A binder for this phage tail assembly protein from Bacillales faced a mixed chemical problem. The site spread across helices and loops, with aromatic and aliphatic side chains lying close to glutamates and lysines. Covering nonpolar surface releases water favorably, but covering a charge is costly unless a partner is supplied.

Target sequence: MSKNDVVMIELDRPRELRYGHKAIKRLLAMTGKDIENLSTEDLDLEDLEKYLYCGLLSDARDNNETLTLEQMEDLLDQAPSFAELIEKMNHALESAFGEMVEGNEPVGKQPKTKASPGKSR

Starting minibinder, 93 residues: SALKKAIELIKKAFPPDSPDVQKLIREIEKIIKEGKETARSVFRLLKFYREVREKELEKAKSKSEKEQLELLLKTSFIEGYLLKYGFVLILNN

Predicted starting complex, target first:
């Protein structure tokens, strides 16, 4: 069983950061698909807020909250550190990426699911 | 291409004389040259990128807090950039 699939961020309360298919589509719509024009000179803090917003929407919905992009600056300011925000964001995004890569190929499950000890492959 | 941009970002963020960083750049150049810019290739690259990043962050612990924070942030930005590229590859499929 995979460990550490759940990413939690300590903000005004512990919040789950999760990127489902819908969240990723929203993220790409909000930040654009033209990644070749990205600046190398500055951190894109505005995009960071959009990334985290998209990943926190499911938690907000599960808790009957309305979360808006305008609230993100004050909300994220409550985090233990800026570095922790980024590390957790990338961890949650990597998990989502891995799931989508697996869903994009005909991954045979285990070559055999036989309970038999004979591996005649 | 997005991977050529990633090389530029890596050269600016990481110590250029690191053997691990040089190997990372060569792996990216190989993907570009062979035309294997696929979501799976980017996913494997990200795993290697994280390994190299963690090693370089550990080496940087002897540097100033400002230098450590700059390395952390720039290399996390690059990771996010590669992840976004991976999602573009998947969703444009």

All structures and binding effects described here were computed, and would need experiments to confirm them. Each step made one or more replacements in the reference, meaning the best binder up to that point.

## Step 1: F87V

F87V was predicted to destabilize the complex severely. On binder helix 4, F87 had nestled among target residues I24, L93, A96, F97 and M100; with valine, the binder could not be placed reliably. The small, branched side chain probably left this hydrophobic pocket underfilled, and F87 was kept.

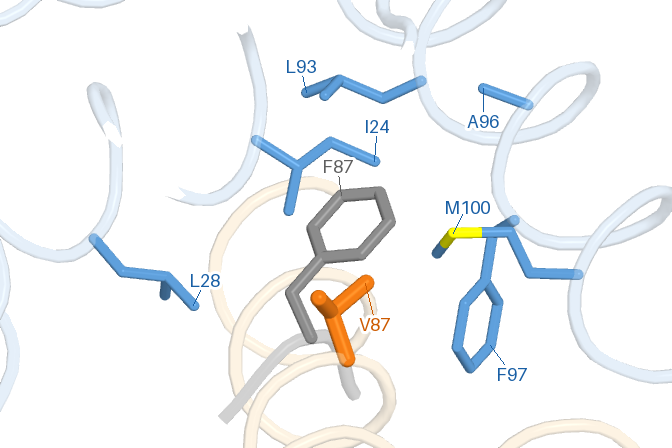
F87V, with the old side chain in gray, the new in orange, and target residues including I24, L93 and F97 in blue. These views use one predicted model apiece and draw its polar contacts as dashes; the description keeps to bonds found in a majority of the models.

## Step 2: I90H

According to the structural model, I90H greatly decreased binding. Binder I90, a turn beyond F87, had rested against target F97, M100 and V101, whereas the variant had no dependable binding geometry. A polar imidazole presumably suited these nonpolar neighbors poorly, and the replacement was dropped.

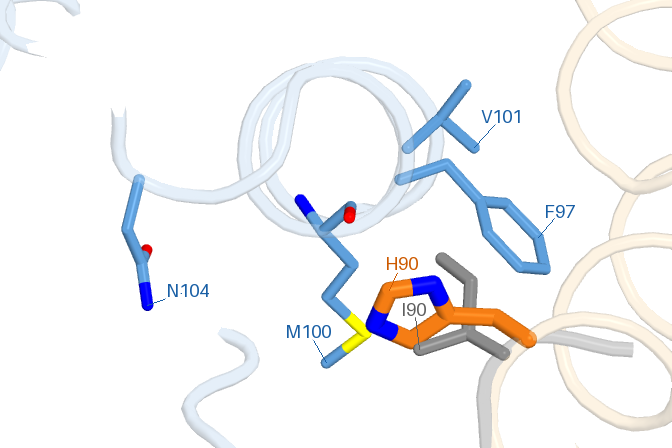
I90H beside target F97, M100 and V101.

## Step 3: E79R

Judged against the reference, E79R improved predicted binding. On binder helix 4, E79 had touched target N90 while holding its negative charge near target E94. Arginine kept the first contact and formed a salt bridge with E94, so the gain plausibly came from turning repulsion into attraction. Binder A39 also met target F97, although binder R40, R50 and L72 lost some packing. This variant became the reference.

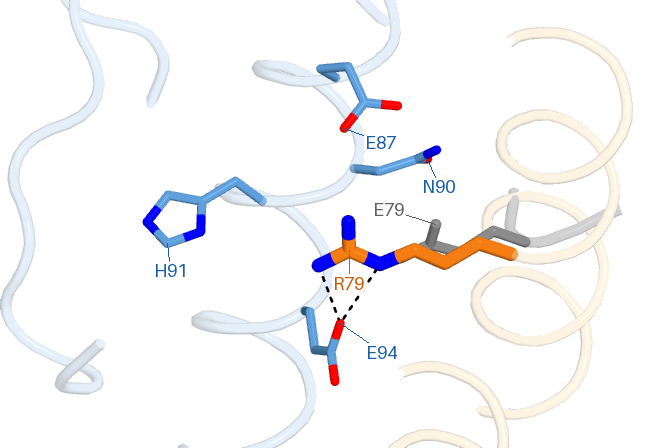
E79R near target N90 and E94.

## Step 4: L72F

Computationally, the binder carrying L72F bound comparably to the reference. On helix 4, leucine had only grazed target A83 and E87, and phenylalanine lay more fully against both. Lost packing between binder R40 and target E105, and between binder L73 and target A83, may have offset this. L72 stayed.

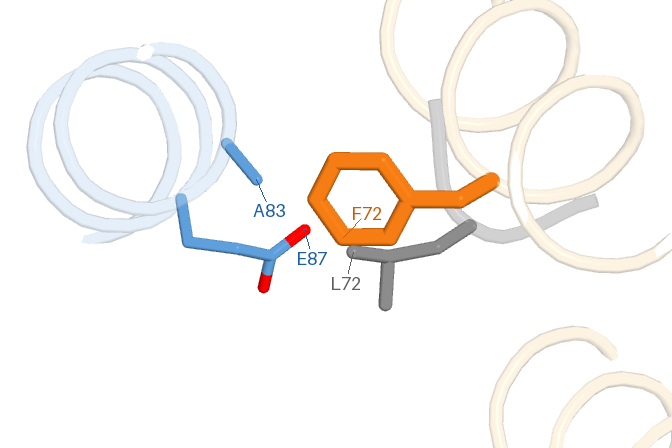
L72F beside target A83 and E87.

## Step 5: F87M

Assessed for binding to the target, the F87M variant was predicted to be far weaker than the reference. The ring's contacts in the pocket around target L93 and F97 gave way to an uncertain arrangement, and the variant was discarded. Since methionine and valine are both nonpolar, the pocket apparently required shape and bulk as well as hydrophobicity.

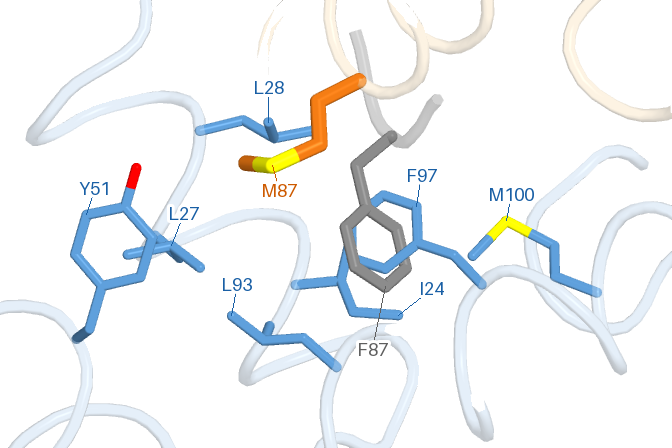
F87M among target I24, L93, F97 and M100.

## Step 6: L72Q+R79Y+L83F+F87W

Together, L72Q+R79Y+L83F+F87W strongly destabilized the modelled complex, and none was retained. These helix 4 replacements removed the charge paired with target E94 and enlarged two side chains that had already fitted against target L93 and F97. No trustworthy placement emerged. Crowding and the lost salt bridge were both plausible causes, but could not be separated.

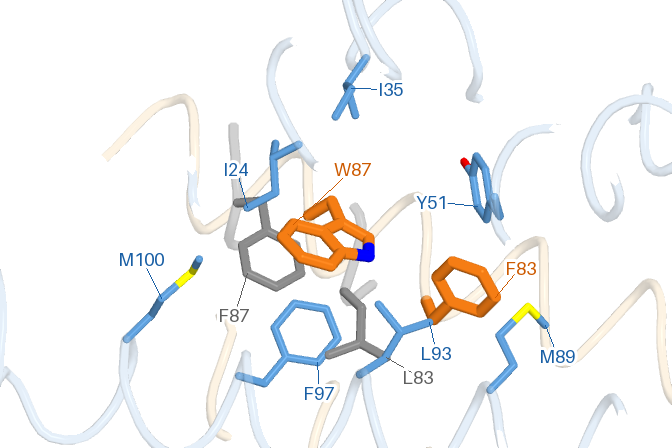
F87W and L83F amid target residues including I24, L93 and F97.

## Step 7: F43T+R53N+G86I+I90L

In the structural model, F43T+R53N+G86I+I90L sharply decreased binding. Binder helix 3 gave up a ring that had covered target F97, G98 and V101, along with the charge paired with target E87. On helix 4, a bulky residue replaced a glycine close to target F97, and binder position 90 changed shape. The binder's position became uncertain, no single replacement could be blamed, and the reference stood.

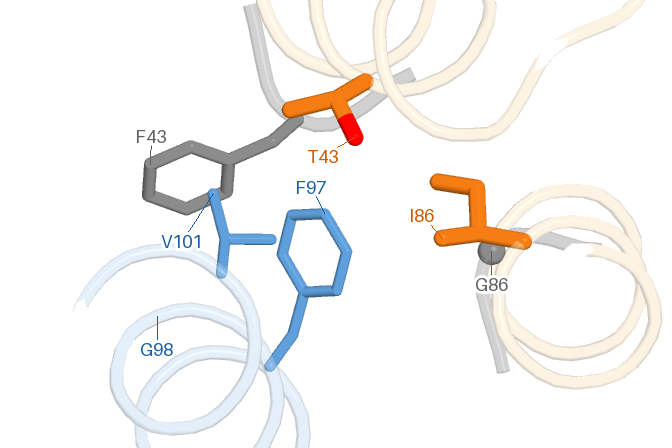
F43T and G86I near target F97, G98 and V101.

## Step 8: S76Y

Relative to the reference, S76Y greatly diminished predicted binding. On binder helix 4, S76 had hydrogen-bonded to target E87 and made a backbone hydrogen bond with target N90. The variant found no convincing fit, perhaps because this close polar approach left no room for a ring. Serine was kept.

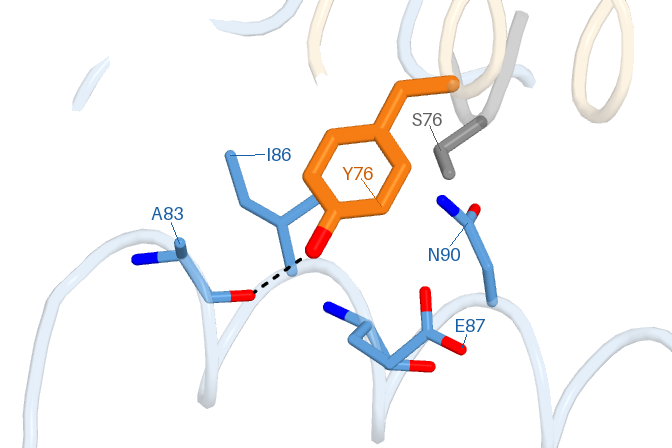
S76Y beside target I86, E87 and N90.

## Step 9: L91D

The binder carrying L91D was computed to bind far less favorably than the reference. Near the end of helix 4, leucine had leaned on target I24, K25 and L28; with aspartate, no reliable complex emerged. Losing that nonpolar contact and desolvating a carboxylate probably outweighed any attraction to the lysine. L91 remained.

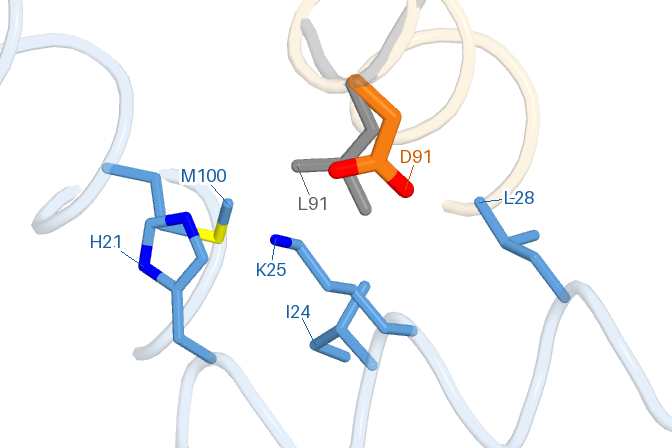
L91D, laid onto the reference pose, near target I24, K25 and L28.

## Step 10: R40Y

The R40Y variant was expected to bind the target less strongly than the reference. On binder helix 3, R40 had lain against target E105 and formed a salt bridge with it, while tyrosine merely brushed target V101. A new contact between binder F77 and target T40 apparently did not compensate, and R40 was retained.

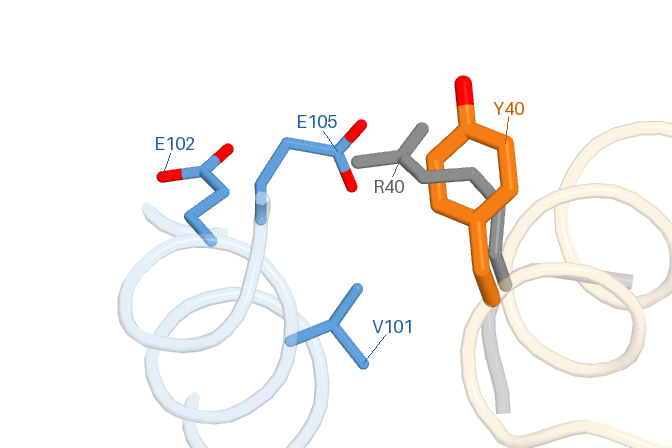
R40Y near target V101, E102 and E105.

## Step 11: F43I

F43I was predicted to destabilize the complex greatly and was not adopted. From binder helix 3, isoleucine still touched target F97 and V101 but no longer reached G98. Its shorter, β-branched shape may have fitted poorly, although this modest change in contacts hardly explained so large a loss.

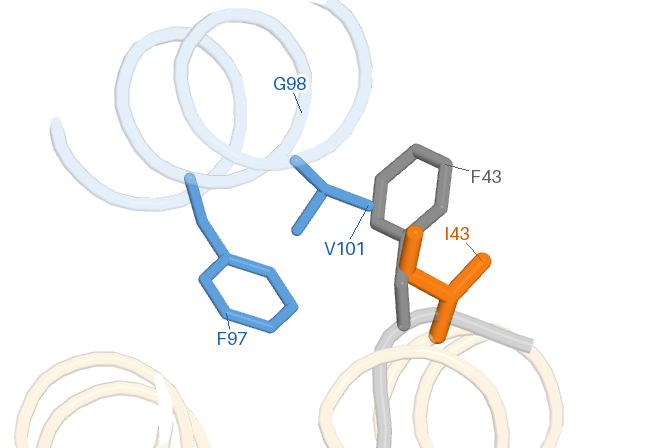
F43I against target F97, G98 and V101.

## Step 12: R53E

The model indicated that R53E decreased binding. Reversing this helix 3 charge abolished the salt bridge to target E87 and left the new glutamate without a lasting partner on the target. Binder S76 also lost its hydrogen bond to E87. Extra packing by binder F77 and R79 seemed insufficient to repay these losses, and R53 stayed.

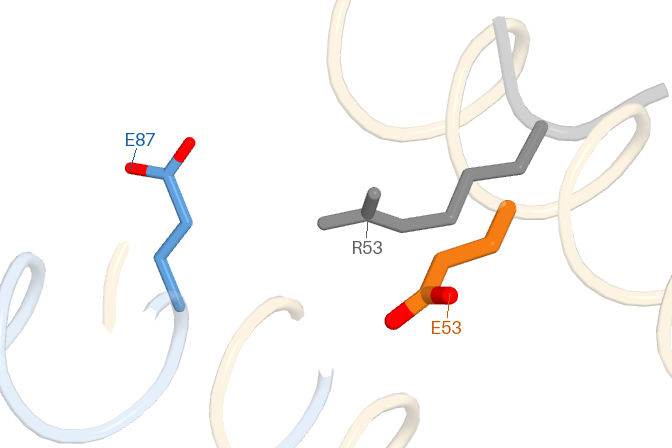
R53E opposite target E87.

## Step 13: F87V

Judged against the reference, which now carried R79, F87V again conferred much poorer predicted binding. The ring's contacts around target F97 were once more replaced by an uncertain fit, suggesting that the added salt bridge could not make up for an underfilled pocket. F87 was kept.

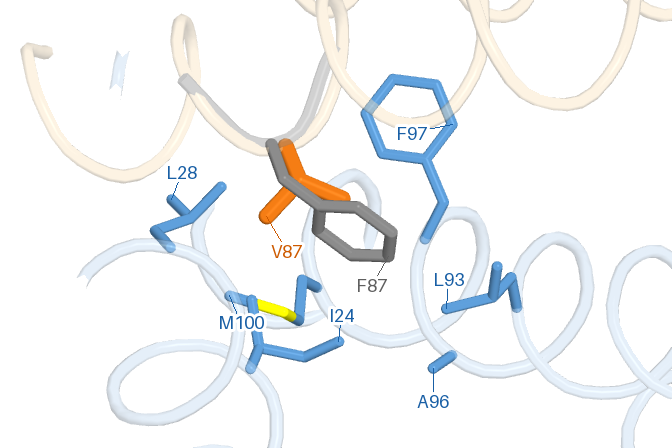
F87V, laid onto the reference pose, among target I24, L93, F97 and M100.

## Step 14: F43R

Computationally, the binder carrying F43R bound more favorably than the reference and replaced it. Arginine preserved the ring's contacts with target F97, G98 and V101, and extended to a salt bridge with target E102, though binder R40 lost packing against target E105. Unlike isoleucine, its long chain apparently covered the whole patch while delivering a charge to the acidic edge.

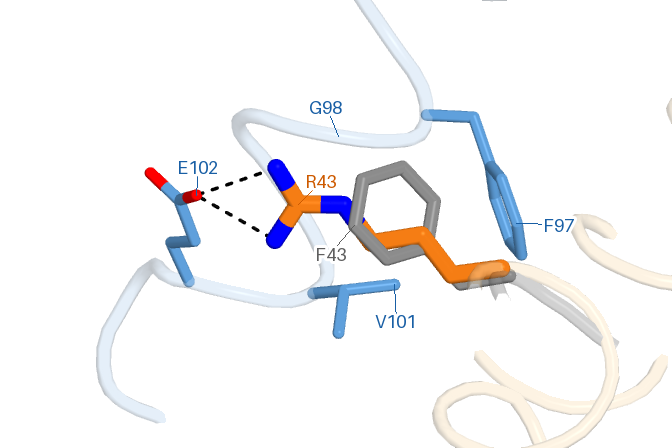
F43R beside target F97, G98, V101 and E102.

## Step 15: R50N

The R50N variant was predicted to bind the target about as strongly as the reference. On binder helix 3, a salt bridge to target E94 became a hydrogen bond, while binder V88 gained contact with target K33. A neutral partner may have sufficed because binder R79 also paired with E94. The reference was unchanged.

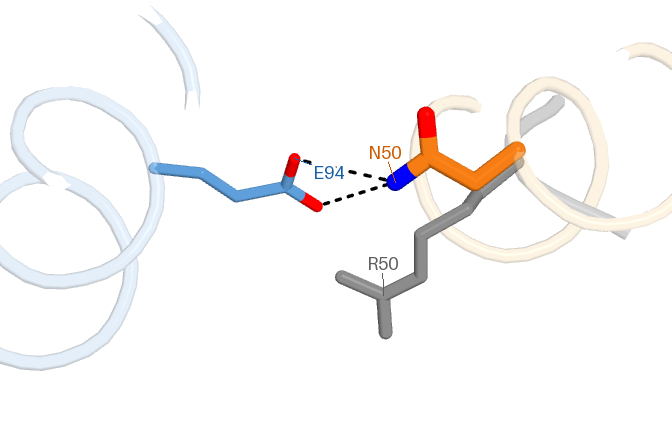
R50N beside target E94.

## Step 16: A2W+R50N+S62K+I90L

A2W+R50N+S62K+I90L stabilized the modelled complex, and all four replacements were kept. On binder helix 1, W2 reached target K33 as well as I35, which alanine had touched. Binder L90 added target V101 to the F97 and M100 contacts of isoleucine. Binder N50 again hydrogen-bonded to target E94, and K62 on binder helix 3, like the serine before it, made no persistent contact.

Elsewhere, binder K5 met target L38, and binder K74 touched target T40 and formed a salt bridge with target E41. Binder Y81, K84 and Y85 each lost an interaction with target I35. The added packing may have helped, but no individual replacement could be credited.

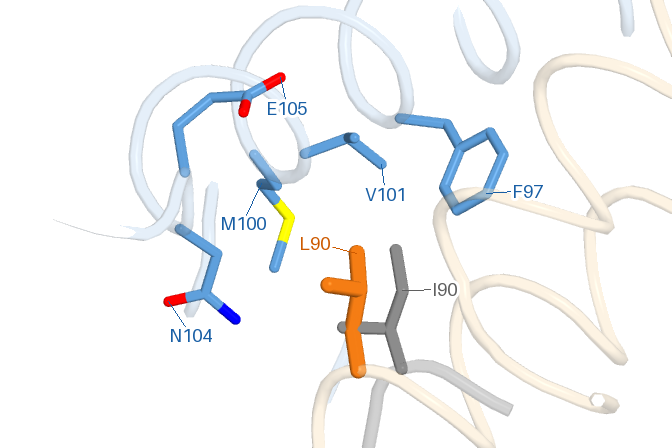
I90L near target F97, M100 and V101.

## What the site favored

The best design carried A2W+F43R+R50N+S62K+E79R+I90L. Its interface was modelled with confidence, and its predicted binding was far better than that of the starting design.

Final sequence: SWLKKAIELIKKAFPPDSPDVQKLIREIEKIIKEGKETARSVRRLLKFYNEVREKELEKAKKKSEKEQLELLLKTSFIRGYLLKYGFVLLLNN

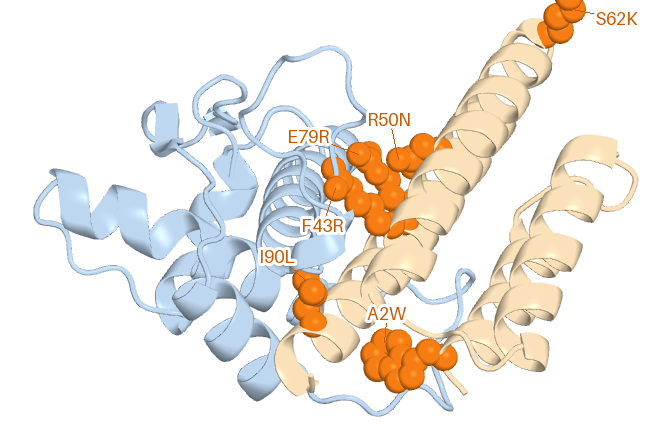
The final complex, with the target in pale blue, the binder in pale orange, and side chains that differ from the start as orange spheres.

The predictions favored a closely fitted nonpolar center on binder helix 4: phenylalanine at 87, aliphatic residues at 90 and 91, and L83 alongside, though that leucine was never varied alone. Around this center they favored arginines at binder positions 40, 43, 53 and 79, facing target E105, E102, E87 and E94 respectively. Binder position 76 suited a small hydrogen-bonding residue, while 50 and 72 tolerated the single replacements tried. The changes to avoid were a smaller or more flexible side chain at 87, polarity at 90 or 91, bulk at 76, a short branched residue at 43, and negative charge opposite the target's glutamates.